Biochemist: What surface does this antibody Fv cover on its target, a DUF2922 domain-containing protein from Lactobacillaceae?

Structural biologist: A helix, a long loop rich in charged residues, and hydrophobic side chains on nearby strands. Every structure and binding effect we discuss is inferred by computation, not observed.

Biochemist: The target sequence is MRTLSLTFKGSLGKKHSLKLNYASGDLDAETVRKAMQEIAQTHLFTKEGEDIYQQPLSAKYVDTVSTVIFNDEQK

The starting Fv is VH: EVQLQQSGAELVRPGASVKLSCKASGYTFTDSWMHWVKQTPVHGLEWIGAINIRSGQIVYNQKFKGKATLTADISSTTAYMELRSLTSEDSAVYFCISVFSEKFIEYWGQGTTLTVSS VL: DIVMTQSPSSLAVSAGEKVTLSCKSSQSLLLFLKKINALAWYQQKPGLSPTLLIYWADTRASGVPDRFTGSGSGTDFTLTITSVQAEDLAVYYCKQSKSGRTFGGGTKLEIK

Folding the sequences together gives this model.
Amino acid sequence: MRTLSLTFKGSLGKKHSLKLNYASGDLDAETVRKAMQEIAQTHLFTKEGEDIYQQPLSAKYVDTVSTVIFNDEQK
Amino acid sequence: EVQLQQSGAELVRPGASVKLSCKASGYTFTDSWMHWVKQTPVHGLEWIGAINIRSGQIVYNQKFKGKATLTADISSTTAYMELRSLTSEDSAVYFCISVFSEKFIEYWGQGTTLTVSS
Amino acid sequence: DIVMTQSPSSLAVSAGEKVTLSCKSSQSLLLFLKKINALAWYQQKPGLSPTLLIYWADTRASGVPDRFTGSGSGTDFTLTITSVQAEDLAVYYCKQSKSGRTFGGGTKLEIK
């Protein structure tokens, strides 16, 4: 399973991650940078007074692989 | 109970300045943005700007830079908007709005009517 | 600058009727990575302050009746009221929040 993890610096200097569980694969850096800047410019994302997505810092794809050892759910 | 109590109606002369107030109660003042909106029959609703109470960050609508100045006093839980160099174009109802973006909650003040008359 | 255009400017309907209000933006309001539209709808009853009805184009704010439905994406958005009641007499505004904040010109809804 592939997710897109976006990291921002908030207005109080803390790092905050936004994880997208069904993001499109193969987005290039320019597209992701622009999208993160658009999120930052909204000022819609505030938690306890901090503007948590104020400054884009990084973005990465995270791949999670599950290997089934056994599954009895259908029995 | 959350309340935003705005200062009373103002009648002022052209060229003067006015400072409108918005007193907040019933919530943690520093957890919100305070927005200001102008309403006239001609232009409808116009966003003036917002101040993040905790950080002091201010975002202005470019149209209102130089006209409006947003401030807040955390100790009195009061936000202010100063309008300078008043003209008849500044006659409007002005609202303050406390916005909790993550909760999608907005509390609107009752509005302050400003009349600029010679 | 994002321009918001609402139509019609006014309309009058009978109670119980369905109404559809249009809001169009000059630029896409989609926050692509979050898959949300930075579009809200407000109701302003005569003599009162506006109240939030819909955020993210399609999500009802707390306490808003089910008859209010927001839809659309990108540049074209719709507010639907599926059984208008007398208390729905108001001006309805859309607002973009992708870049600054811009309200549409409003739609005045009257009940015959």

Numbering runs sequentially along each chain. Antibody residues are marked heavy or light, and unmarked ones are the target's. What about a mutant with light L30P and light S97A?

Structural biologist: Light L30 has no steady contact, while light S97 rests on L44. The mutant is predicted to bind more weakly than the starting design, our reference. It yields no reliable model of the complex, though proline might distort CDR-L1.

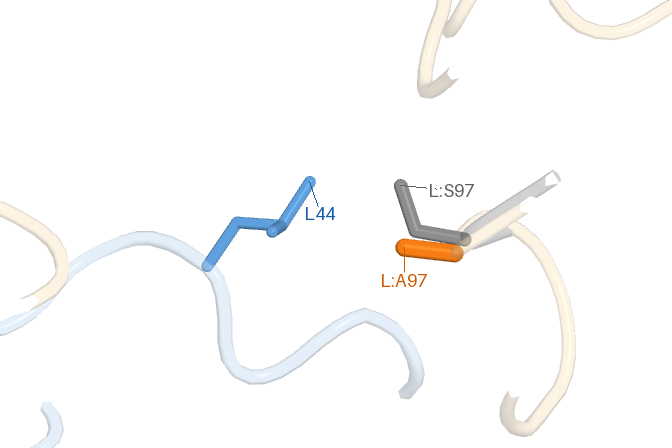
Light S97A beside target L44, with the old side chain gray, the new one orange and target residues blue. These views use one predicted model apiece and draw its polar contacts as dashes; only those that persist from model to model count as bonds in the text.

Biochemist: And light L33V with light K98R?

Structural biologist: Light L33 packs against L20 and A35, and light K98 forms a salt bridge with E38. This pair is also predicted to bind more weakly. The pose is uncertain, but valine may be too short for that hydrophobic patch.

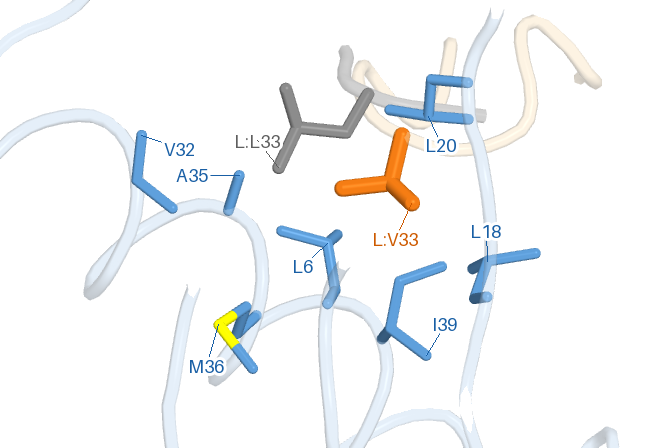
Light L33V among target L18, L20, A35 and I39.

Biochemist: Suppose light K98R comes with heavy W33F instead?

Structural biologist: Heavy W33 lies against H43 and D51 and hydrogen-bonds to T46. We expect this mutant to bind far more weakly. No dependable pose emerges, although phenylalanine cannot supply tryptophan's hydrogen bond.

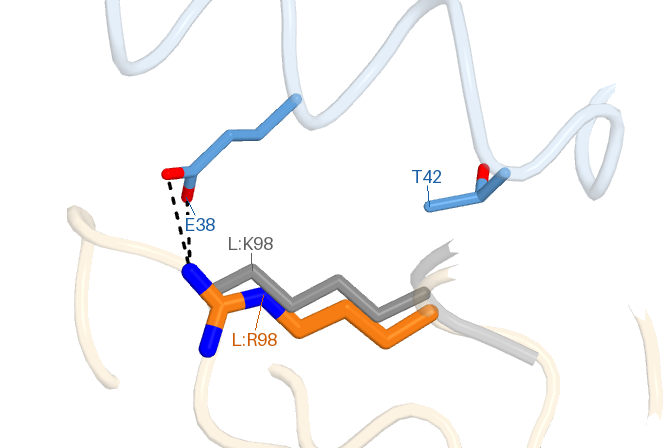
Light K98R beside target E38 and T42.

Biochemist: What about heavy N52L and heavy S101Q?

Structural biologist: Heavy N52 hydrogen-bonds to the G49 backbone, and heavy S101 touches L44. The mutant is predicted to bind far more tightly and becomes the reference. The leucine packs along G49, E50 and D51, the glutamine keeps L44, and heavy Q57 gains a hydrogen bond to D51. Broader packing on the loop may outweigh the lost backbone bond, but neither mutation can take sole credit.

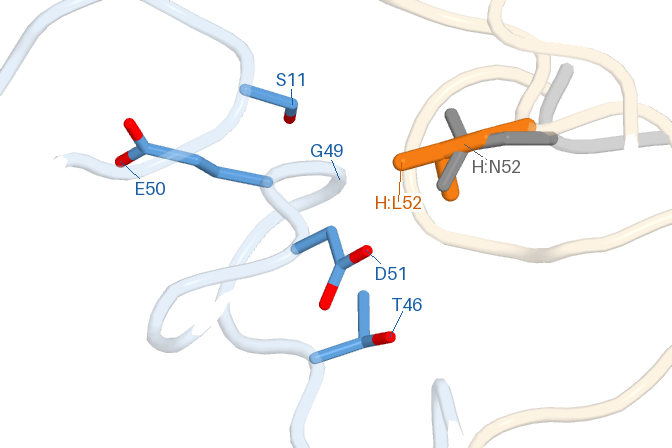
Heavy N52L beside target G49, E50 and D51.

Biochemist: On that background, heavy R54E and light K98R?

Structural biologist: Heavy R54 touches L12 and G49 and hydrogen-bonds to the E48 backbone, while light K98 packs and pairs with E38. The prediction is that it binds more weakly. Glutamate loses the backbone bond and brings negative charge to an acidic loop, probably a poor match. Arginine keeps the salt bridge, but both it and light L31 stop packing on E38.

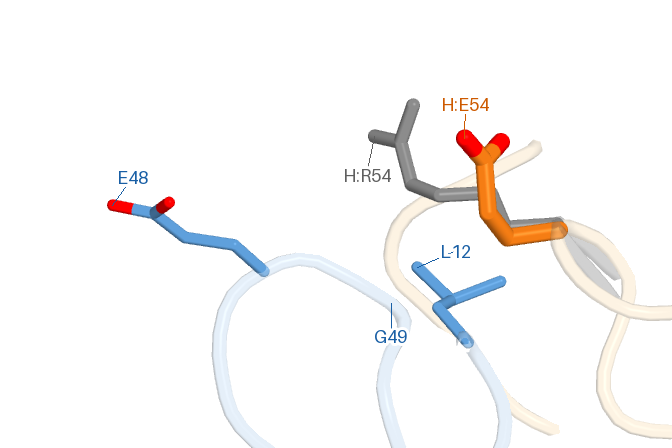
Heavy R54E beside target L12, E48 and G49.

Biochemist: How do heavy Q101L and light L30I fare?

Structural biologist: Heavy Q101 sits on L44, and light L30 only grazes E38. Together they are predicted to bind more weakly. Leucine adds T46, isoleucine still grazes E38, and two hydrogen bonds to the target backbone appear elsewhere. However, heavy W33 loses its packing on T46 and light L31 on E38, which may cancel those gains.

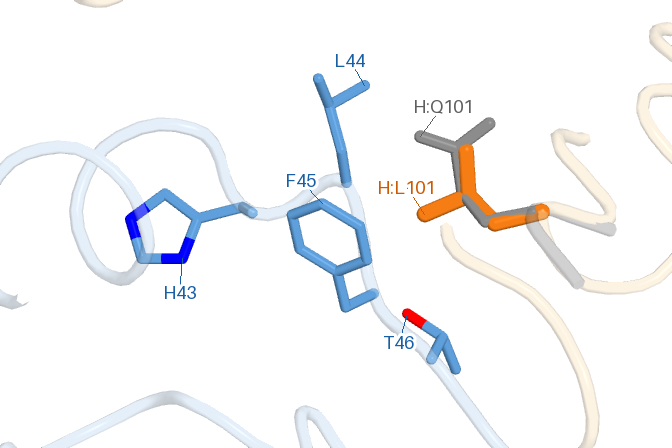
Heavy Q101L beside target L44 and T46.

Biochemist: Take heavy W33H, with heavy Q101S restoring the serine.

Structural biologist: In the reference, heavy W33 packs on H43, T46 and D51 and bonds to T46, and heavy Q101 meets L44. This one is expected to bind more weakly. Histidine makes just a hydrogen bond to D51, and heavy L52 loses its packing, although serine touches L44 and T46 and heavy E102 bonds to T46. The large indole may help seat the loop.

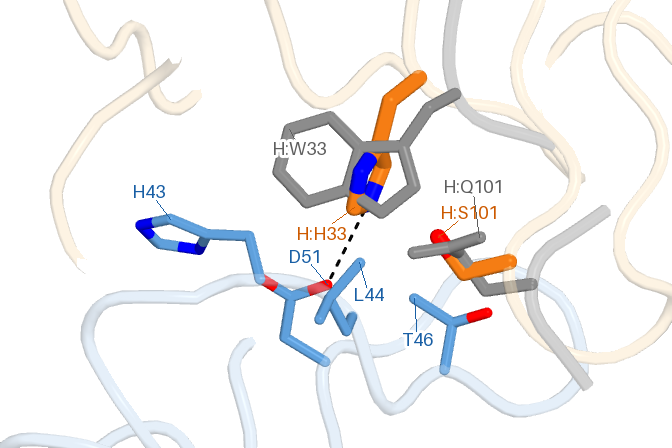
Heavy W33H and heavy Q101S near target H43, L44, T46 and D51.

Biochemist: What of light L33F plus light R101L?

Structural biologist: Light L33 now contacts L4, L20 and A35, and light R101 hydrogen-bonds to the T42 backbone. The mutant is predicted to bind more weakly. Phenylalanine reaches further, to L6, L27, V32 and I39, but leucine holds no steady contact and light S97 leaves L44. Losing the backbone bond may mask any benefit from the ring.

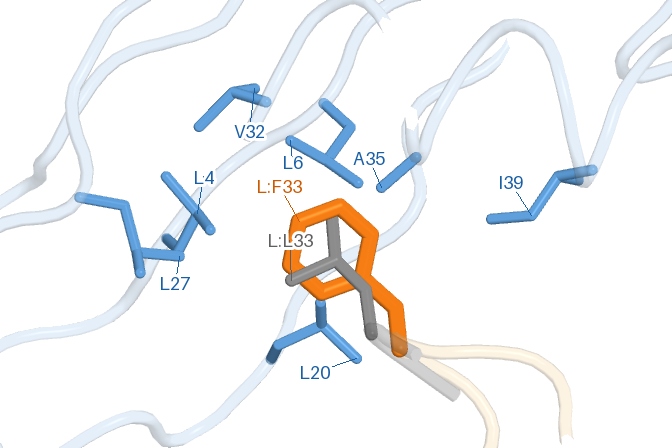
Light L33F among target L4, L6, L20, L27, V32, A35 and I39.

Biochemist: And heavy L52I with light L33Y?

Structural biologist: Those leucines cover G49 to D51 and the L4, L20, A35 patch, respectively. With both replaced, the Fv is predicted to bind far more weakly. Isoleucine merely brushes the loop, heavy W33 bonds to G49 instead of T46, and heavy Q57 loses D51. Tyrosine keeps L20 but shifts toward L18, I39 and F45. Both shapes may fit poorly.

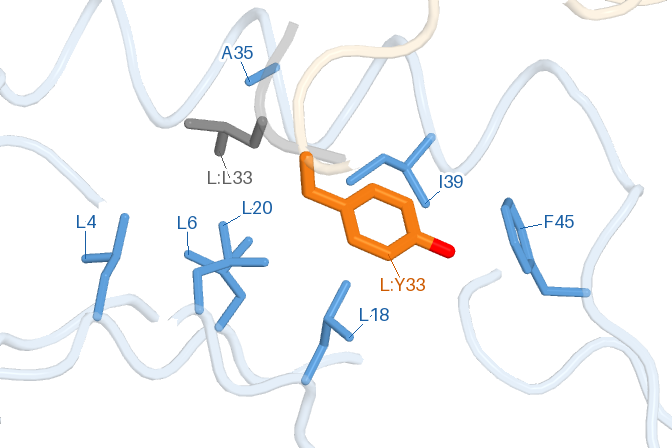
Light L33Y among target L4, L18, L20, A35, I39 and F45.

Biochemist: Heavy L52T and light S97R?

Structural biologist: Heavy L52 lines the loop, and light S97 touches L44. Again the mutant is expected to bind more weakly. Arginine retains L44, but threonine has no steady contact and heavy W33 loses its T46 bond. Like isoleucine, threonine branches close to the backbone, which may not suit this spot.

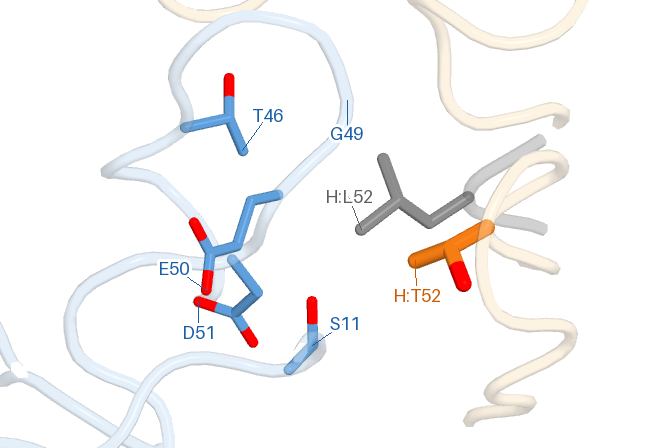
Heavy L52T near target T46, G49, E50 and D51.

Biochemist: What if light S97Y and light R101F replace the L44 contact and the T42 bond with aromatics?

Structural biologist: That mutant is predicted to bind far more weakly. It has no trustworthy pose, so crowding is only a guess, though phenylalanine cannot donate arginine's hydrogen bond.

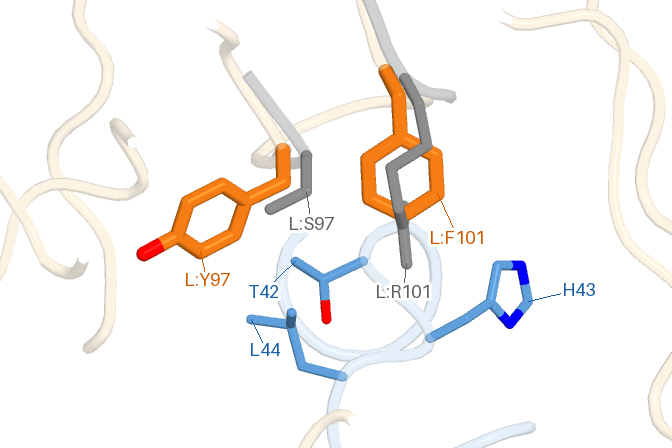
Light S97Y and light R101F near target T42, H43 and L44.

Biochemist: Consider heavy Q101E and light I36F.

Structural biologist: Heavy Q101 rests on L44, and light I36 skims F45. The prediction has it binding far more weakly. Glutamate keeps L44 and phenylalanine packs on F45, yet heavy R54 loses L12, light L33 loses L4 and light K34 loses I39. The added bulk or charge may shift the whole fit.

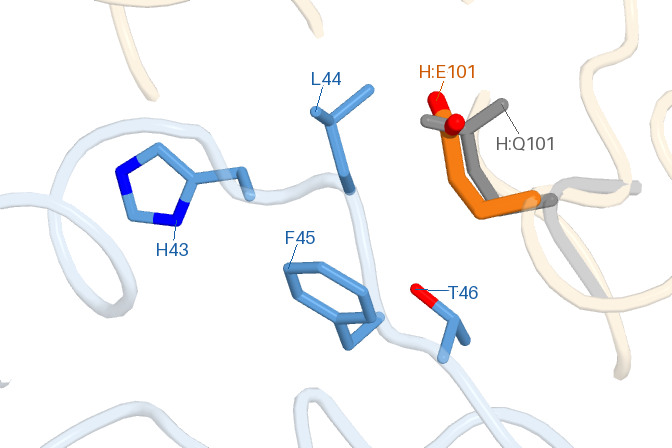
Heavy Q101E beside target L44, F45 and T46.

Biochemist: How about heavy R54Y and heavy E102Q?

Structural biologist: Heavy R54 bonds to the E48 backbone, while heavy E102 lightly touches T46, K47 and E48. These are predicted to make it bind more weakly. Tyrosine keeps L12 and G49, and glutamine grazes only T46. As with glutamate at heavy 54, the backbone bond disappears, a plausible cost.

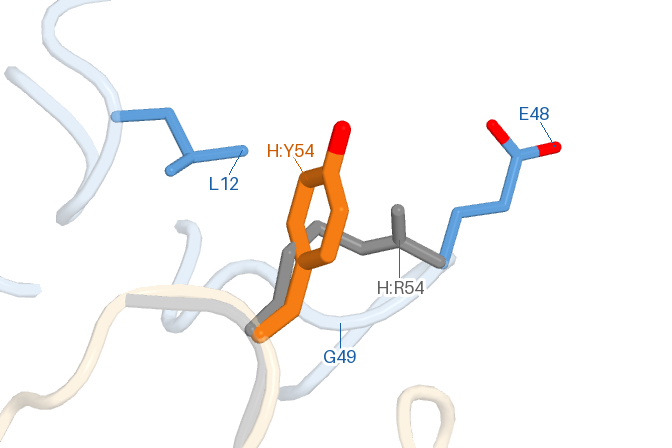
Heavy R54Y beside target L12, E48 and G49.

Biochemist: And heavy R54Y with heavy L52E, where both original residues touch G49?

Structural biologist: We expect it to bind far more weakly. The pose is unresolved, but removing a positive charge and adding a negative one near E48, E50 and D51 could be repulsive.

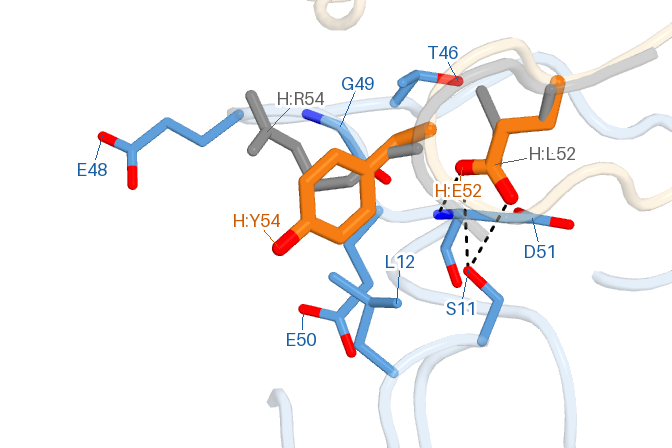
Heavy L52E and heavy R54Y near target L12, E48, G49, E50 and D51.

Biochemist: What do light I36L and light S97I do?

Structural biologist: Light I36 just reaches F45, and light S97 meets L44. The mutant is predicted to bind far more weakly. Isoleucine keeps L44, but leucine has no steady contact, and light L31, light F32 and light L33 lose F45, L27 and L4, respectively. CDR-L1 may be sitting differently.

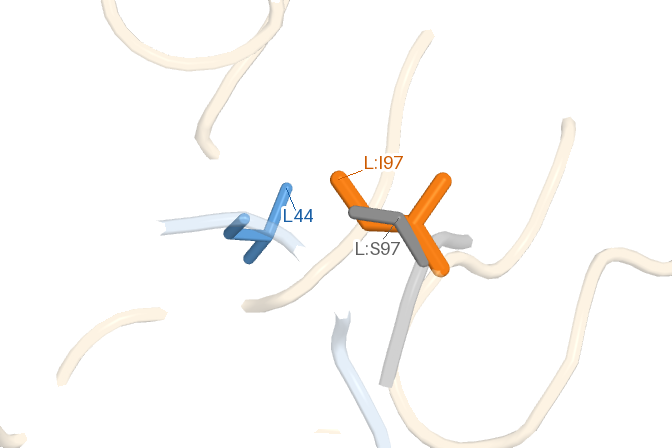
Light S97I beside target L44.

Biochemist: Heavy S55T with light R101S?

Structural biologist: Heavy S55 brushes S11 and L12, and light R101 holds the T42 backbone. This combination is expected to bind more weakly. Threonine packs on S11 and L12, but serine makes no steady contact, again suggesting that the arginine's bond matters.

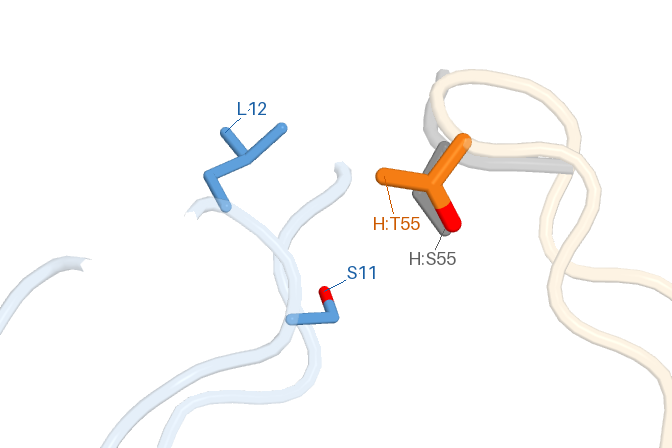
Heavy S55T beside target S11 and L12.

Biochemist: And light K34I with light S99N?

Structural biologist: Light K34 lies against L18, I39 and F45, and light S99 grazes Q41. The mutant is predicted to bind more tightly and becomes the reference. Isoleucine packs on L20, I39 and F45, asparagine still only grazes Q41, and light L31 loses F45. Removing a charge from hydrophobic surroundings probably helps, though the two mutations are never separated.

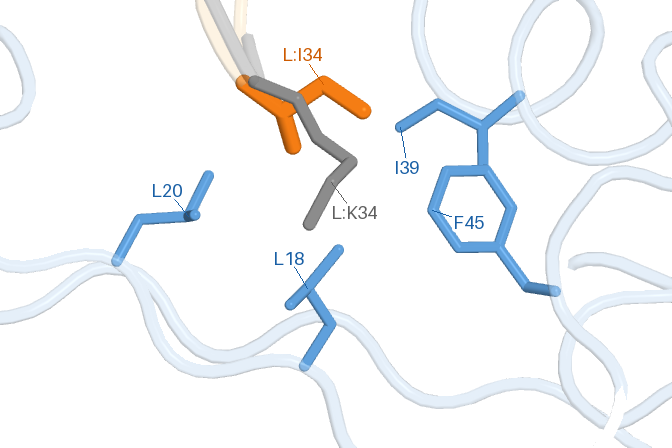
Light K34I among target L18, L20, I39 and F45.

Biochemist: Which design is best overall?

Structural biologist: That one, carrying heavy N52L, heavy S101Q, light K34I and light S99N. It is predicted to bind far more tightly than the start, with moderate confidence in the interface. Its sequence is VH: EVQLQQSGAELVRPGASVKLSCKASGYTFTDSWMHWVKQTPVHGLEWIGAILIRSGQIVYNQKFKGKATLTADISSTTAYMELRSLTSEDSAVYFCISVFQEKFIEYWGQGTTLTVSS VL: DIVMTQSPSSLAVSAGEKVTLSCKSSQSLLLFLIKINALAWYQQKPGLSPTLLIYWADTRASGVPDRFTGSGSGTDFTLTITSVQAEDLAVYYCKQSKNGRTFGGGTKLEIK

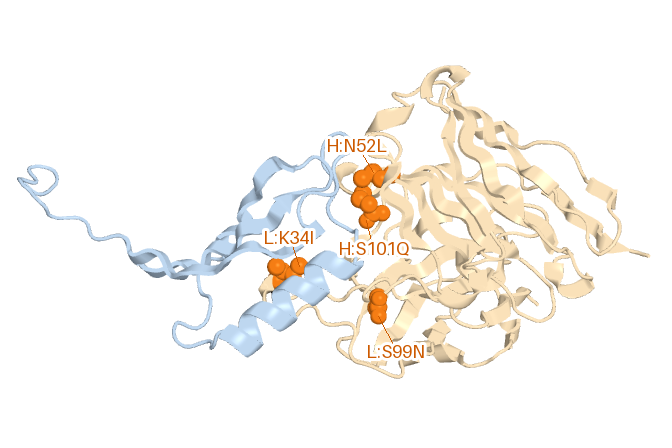
The final complex, with the target pale blue, the binder pale orange and changed side chains as orange spheres.

Biochemist: So what does this target want from a binder?

Structural biologist: Mutations come in pairs, so each preference is tentative. Against the loop from H43 to D51, the predictions favor tryptophan at heavy 33, leucine at heavy 52, glutamine at heavy 101, and hydrogen-bonding heavy R54 and heavy Q57. On the hydrophobic patch around L20, A35, I39 and F45, they favor leucine at light 33 and isoleucine at light 34. Along the helix, they favor light K98 for E38 and light R101 for the T42 backbone, with serine at light 97 beside L44.

They disfavor new negative charges near the acidic loop, smaller rings at heavy 33, beta-branched residues at heavy 52, and trading away the arginines' backbone bonds for extra packing elsewhere.